# Editing a minibinder against RNA 2',3'-cyclic phosphodiesterase

The target was RNA 2',3'-cyclic phosphodiesterase from Bacillota.

Target sequence: MRLFFALGFSPATRQAIAQVQQRLRRAAPTARCPAEGNLHLTLAFLGEVPPARLEDATAALEALSPRRLALRLSQIGQFPQEGGLWWLGPEPCPELSALREELIFQLERRGLWYQPGEFRPHVTLARKVSFPGEAPGVEALLPQPLAAPCGRVSLVRSQLTAAGAHYEEVAGKNPPV

Starting binder: MELIRAYNLFLPYGESYLAEYYRDPGTGRSRLYVYDPDGWLDYSVPDIDEDDLDDYAARHSDFYQETYRR

In silico complex, binder last:
Amino acid sequence: MRLFFALGFSPATRQAIAQVQQRLRRAAPTARCPAEGNLHLTLAFLGEVPPARLEDATAALEALSPRRLALRLSQIGQFPQEGGLWWLGPEPCPELSALREELIFQLERRGLWYQPGEFRPHVTLARKVSFPGEAPGVEALLPQPLAAPCGRVSLVRSQLTAAGAHYEEVAGKNPPV
Amino acid sequence: MELIRAYNLFLPYGESYLAEYYRDPGTGRSRLYVYDPDGWLDYSVPDIDEDDLDDYAARHSDFYQETYRR
């Protein structure tokens, strides 16, 4: 199974992010936008996980401390090595950093592989972004920061085909009541 | 065309691509298809030698996993 851990968003938050995607796509009509229902913030990629290790991945999820996060999505950026990828990012959030660090600890103590590297929290807005003219300023895409209350951590299965990405939550943990 | 090999290609910042290598048994021609995390075809490479695929995956990712071999 191709698995990753993610924070999801409420339908209202996803709709607000989709409006940013629409403004971006108006300026870059050939851009490829993720589906609104698939919008997420990745916490860790596990890659291909054998069925026998799925129980360990769900145990790592269950061991996490529940957290209610109040993200403020205010940054728009690009990854220079991933051509044409534009993202929406949160302001620094200690609770998000703590969640990522706890997740990594729970994965490592169980001997689960995860993609190494700097944690760069972001929500992918679009890929293959190319502007006929000048790129729009941040204020044109994002007139004001988005409040993104969240905290449900999901273990997600990704099935990629030529027909598109299919994401299935195989396990989830809610924030505190 | 027949699927011969497949890979997960992990780029920086947690982006995960799918590479699928096909061969036509009638002509012997081959092609590597690379799909982005949303399932869109990103690019393809004609007639790459099967013996070069691991090296290609290593050069085009931070980390890769072979997920299928016929």

None of these binders was made or tested, so all structures and outcomes are computed predictions.

## The binder's second strand

Step 1, Y17W+L18W, gave a better predicted binder than the start and became the running best. On the binder's second strand, L18 had packed only against target L160, whereas W18 also reached target R2, S158, Q159 and A165. Binder position 17 went from glancing contact to a backbone hydrogen bond with target R2. The broad ring at 18 plausibly covered surface that leucine could not, although either edit may have contributed.

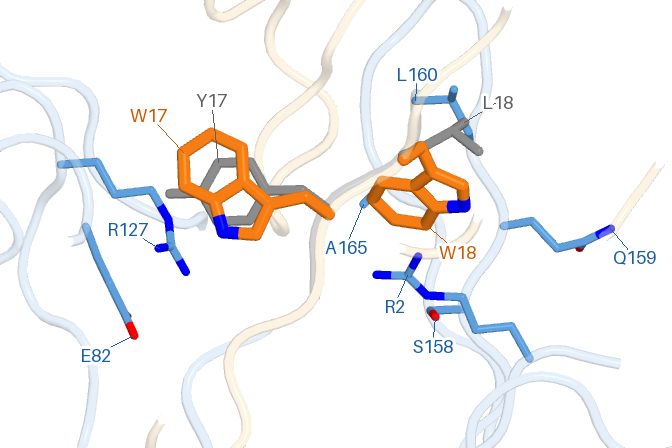
Y17W+L18W near target R2, R127 and L160, with old side chains in gray, new ones in orange and target residues in blue. In every panel, a dashed line is a polar contact in that particular model; only those that persist from model to model count as bonds in the text.

## Polar contacts on the strands and the loop around binder position 40

Step 2, L11K+W40Y, left predicted binding about level with the running best and was not kept. On the binder's first strand, K11 retained the backbone hydrogen bond to target Q115 but gave up packing on target E82. In the binder's loop, Y40 lay against target R32 as tryptophan had, suggesting that either ring could serve.

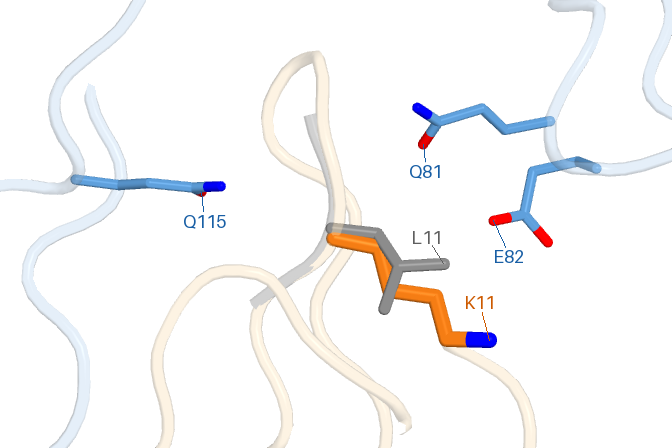
L11K beside target Q81, E82 and Q115.

Step 3, S16D+W40Y, performed much like the running best in silico and was set aside. Binder D16 replaced serine's side-chain hydrogen bond to target R2 with a salt bridge, and binder Y40 again met target R32. Binder E15 lost its hydrogen bond to target H122, which may have offset the new charge pair.

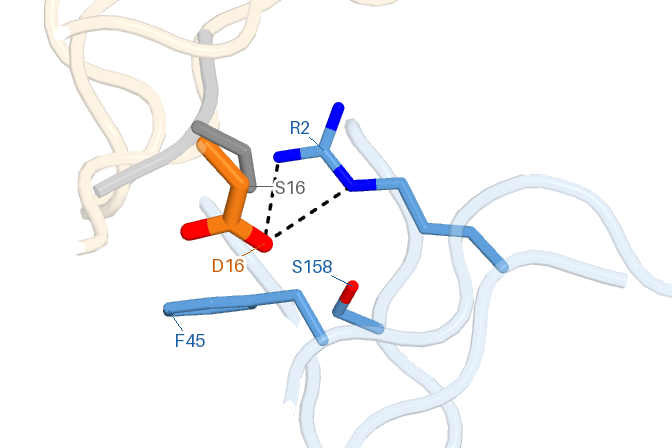
S16D with target R2, F45 and S158.

Step 4, L41Y+D42Y, yielded a poorer predicted binder and was discarded. Binder position 41 kept its backbone hydrogen bond to target R32. On the binder's fourth strand, Y42 packed against target G83 and K128 and hydrogen-bonded to the G83 backbone, but aspartate's salt bridge to K128 was gone. That charge pair may have been worth more than the added packing.

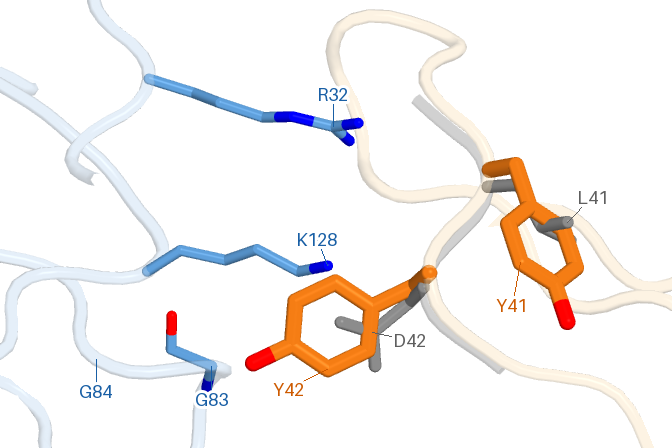
L41Y+D42Y near target R32, G83 and K128.

Step 5, L11K+D42E, was predicted to bind about as well as the running best, which stayed in place. Binder K11 behaved as before, while E42 formed salt bridges with both target K128 and R32. Hydrogen bonds from binder L41 to target R32 and from binder E15 to target H122 disappeared. Together with step 4, this suggested that an acid suited this basic patch, with no evident reward for extra length.

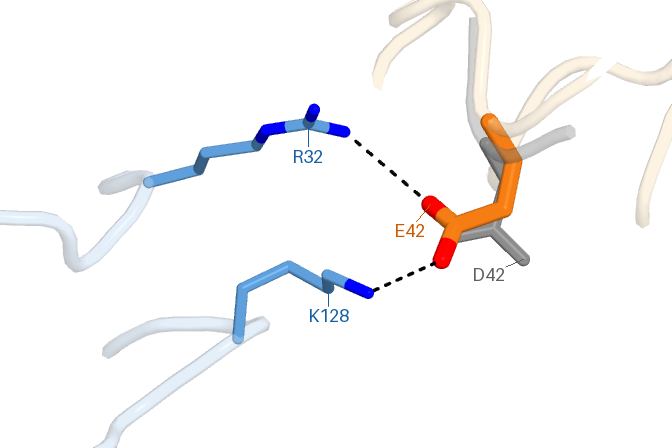
D42E with target R32 and K128.

## The binder's first strand, near target F45 and Q115

Step 6, F10E+Q65F, was predicted to bind far worse and was rejected. Binder F10 had rested against target F45, G47, W113 and Q115, while Q65, on the binder's fifth strand, had hydrogen-bonded to the backbone of target E48. The variant could not be placed reliably, leaving its contacts unknown. A charge beside aromatic residues and the loss of a polar side chain were both possible causes.

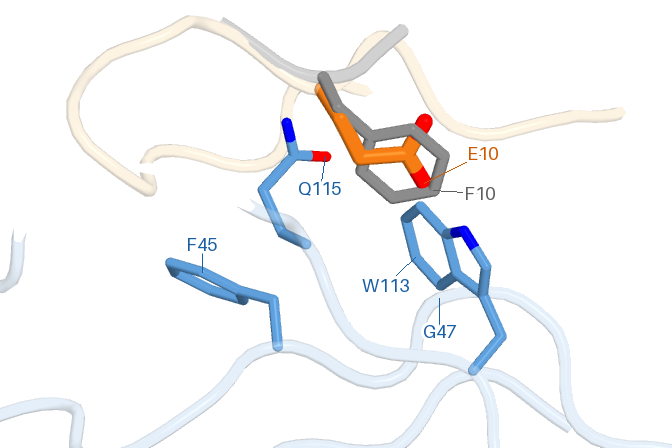
F10E among target F45, G47, W113 and Q115.

Step 7, F10T+L11K, outperformed the running best in silico, and both edits were carried forward. The smaller binder T10 still touched target F45 and Q115, and binder K11 kept its backbone bond to Q115. New hydrogen bonds joined binder Y13 to target R120 and the backbone of binder G14 to target Q115. Binder E15 also no longer sat close to the like-charged target E82.

The segment may therefore have settled into a more favorable fit. L11K had appeared in two neutral pairs, hinting that F10T mattered, but neither edit was tried alone.

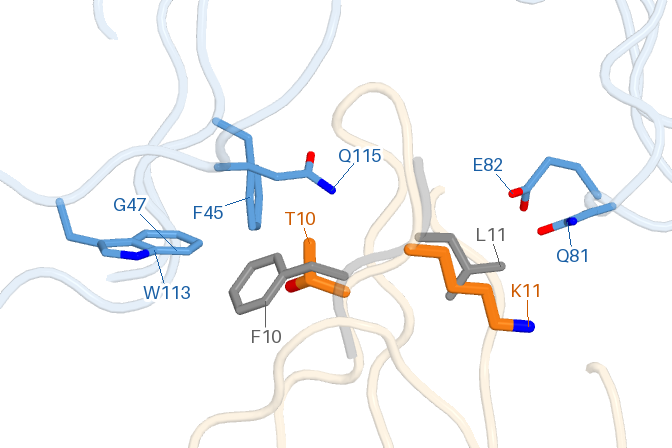
F10T+L11K near target F45, E82, W113 and Q115.

## The binder's acidic residues around target R127

Step 8, E15D+S16E, made a far poorer predicted binder than the new running best and was dropped. Binder E15 had packed on target L85, hydrogen-bonded to H122 and formed a salt bridge with R127. Aspartate, one carbon shorter, kept only the salt bridge and lay near the acidic target E82. Binder E16 lost serine's side-chain bond to target R2 without gaining a salt bridge. Reach and geometry apparently mattered alongside charge.

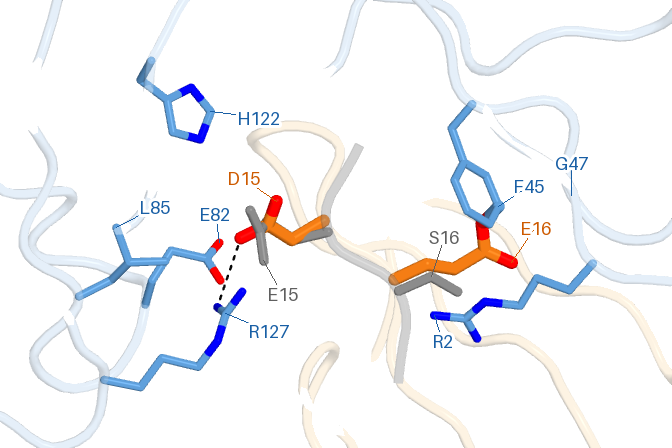
E15D+S16E with target R2, E82, H122 and R127.

Step 9, E15N+D36E, underperformed by a wide margin in silico and was not retained. Binder E15 and the loop residue D36 had both contacted target R127. No dependable model of the new complex emerged. Asparagine could not have supplied the salt bridge, and the longer acid at 36 may have disturbed the loop.

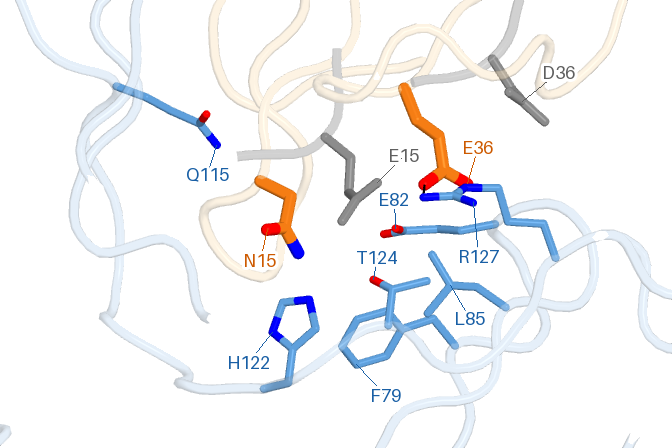
E15N+D36E near target L85, H122 and R127.

Step 10, D36L+F63L, was predicted to bind much worse, so the running best stood. Binder D36 had lain against target R127, and F63, on the binder's fifth strand, against target W113. The variant's placement was uncertain. Removing an acid beside arginine, or an aromatic ring beside tryptophan, could each have been costly.

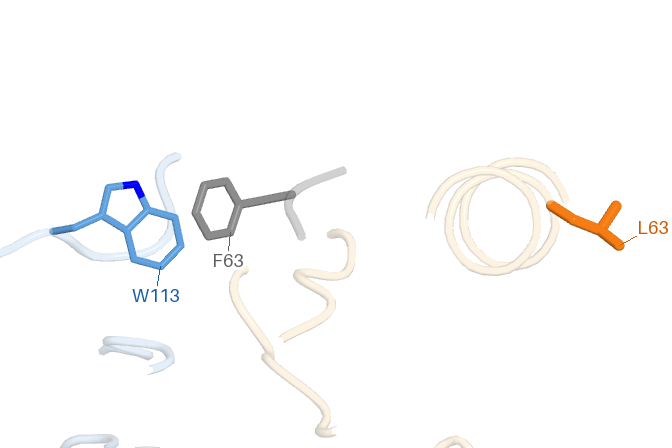
F63L beside target W113, with the variant laid onto the earlier design's pose.

Step 11, P12E+E15Y, produced a poorer predicted binder and was set aside. Binder position 12 only grazed the target with either side chain. Binder Y15 packed on target L85, H122 and R127 and hydrogen-bonded to H122 and T124, yet lacked the salt bridge. As in step 4, added contacts may not have repaid a lost charge pair, though removing proline could also have loosened the backbone.

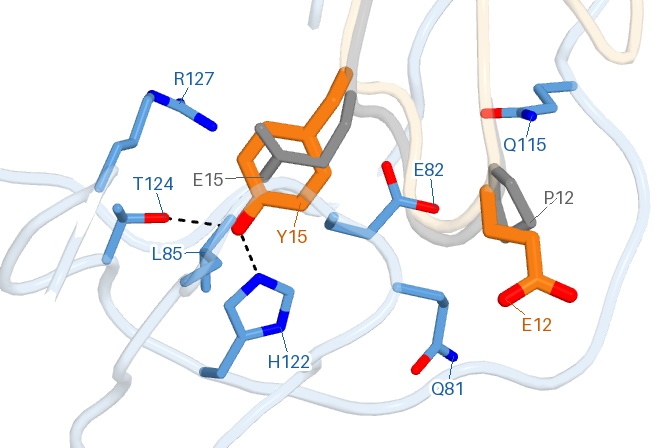
P12E+E15Y with target E82, H122, T124 and R127.

## The surfaces at target Q115, R2 and L160

Step 12, K11F+S16A, made little difference to predicted binding and was not adopted. Binder positions 11 and 14 lost their backbone bonds to target Q115, while binder T10 gained a hydrogen bond to it. Binder A16 kept the backbone bond to target R2 and the packing on F45, so serine's hydroxyl appeared dispensable in this pairing.

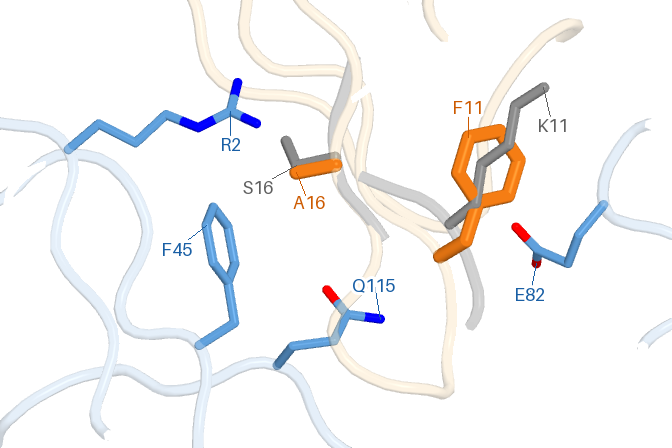
K11F+S16A near target R2, F45, E82 and Q115.

Step 13, W18Y+D36F, gave a much poorer predicted binder and was discarded. Binder W18 had covered the patch around target L160, and binder D36 had adjoined target R127, but the new contacts could not be modelled with confidence. Every pair that altered D36 had ended this way, casting suspicion on that position without clearing the smaller ring at 18.

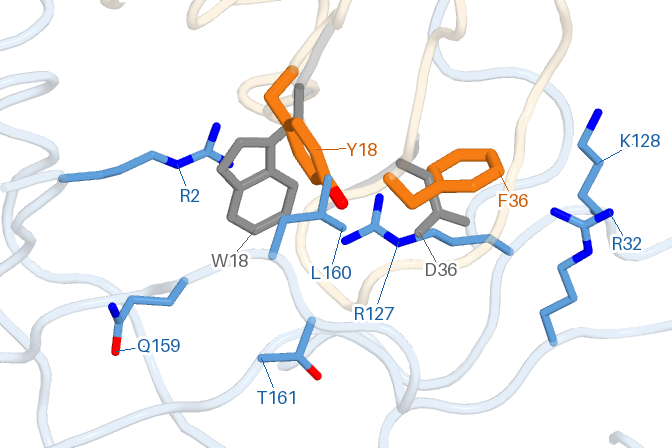
W18Y+D36F near target R2, R127 and L160, with the variant superimposed on the earlier design's pose.

Step 14, W18H+Y35S, greatly underperformed the running best in silico and was rejected. Of tryptophan's partners, binder H18 retained only target L160. On the binder's third strand, S35 scarcely reached that leucine, against which tyrosine had packed. Binder N8 and W17 also lost hydrogen bonds to target R2. Shrinking both side chains probably left the hydrophobic patch poorly covered.

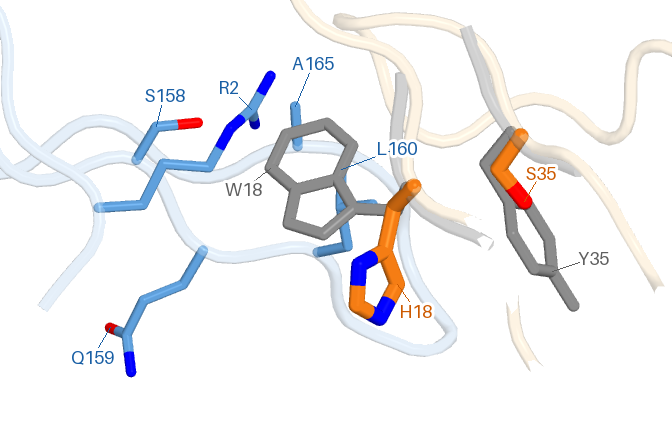
W18H+Y35S with target R2, S158, Q159, L160 and A165.

Step 15, K11Y+W17V, was predicted to bind far worse and was not kept. Binder Y11 packed on target E82, the backbone bonds from binder positions 11 and 14 to target Q115 vanished, and binder Y13 lost its bond to target R120. Binder V17 preserved the backbone bond to target R2. Step 12 had tolerated losing those Q115 bonds, so the contacts explained this result only partly.

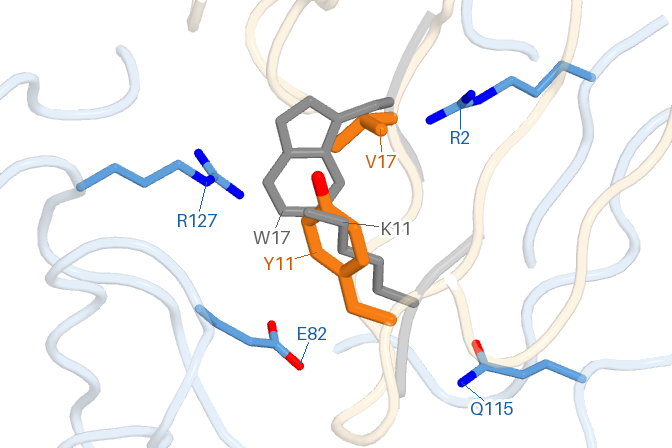
K11Y+W17V near target R2, E82, Q115 and R127.

## The whole interface

The overall best came from step 7 and carried F10T+L11K+Y17W+L18W. It was a far better predicted binder than the start, with a confidently modelled interface.

Final binder: MELIRAYNLTKPYGESWWAEYYRDPGTGRSRLYVYDPDGWLDYSVPDIDEDDLDDYAARHSDFYQETYRR

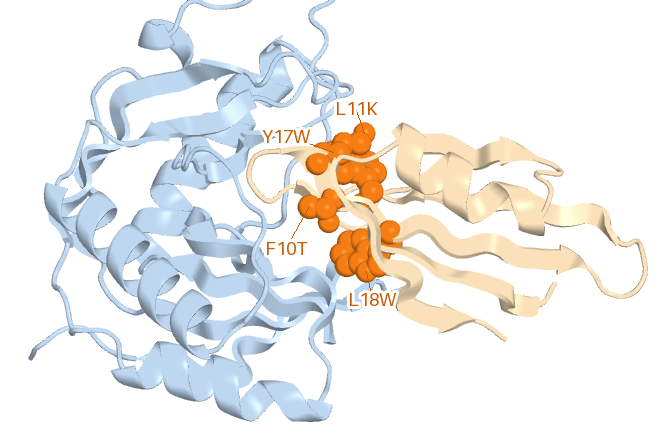
The final complex, with the target in pale blue, the binder in pale orange and side chains that differ from the start as orange spheres.

The predictions favored large aromatic side chains at binder positions 18 and 35, covering the patch around target L160, with tryptophan at binder position 17 alongside. They also favored well-placed acids on the binder: E15 reaching target H122 and R127, D36 beside that arginine, and aspartate or glutamate at 42 facing target K128. Binder D38 also paired with target R127 but was never varied. Near target F45 and Q115, the preferred binder combination was a small threonine at 10 with lysine at 11, accompanied by backbone hydrogen bonds. Within the pairs tried, binder position 16 tolerated serine, alanine or aspartate, and position 40 tryptophan or tyrosine.

The predictions disfavored designs that replaced binder E15 or D36, shrank the aromatics at 17, 18, 35 or 63, traded the acid at 42 for tyrosine, or combined glutamate at 10 with phenylalanine at 65. Because edits always came in pairs, each preference at a single position remains an inference.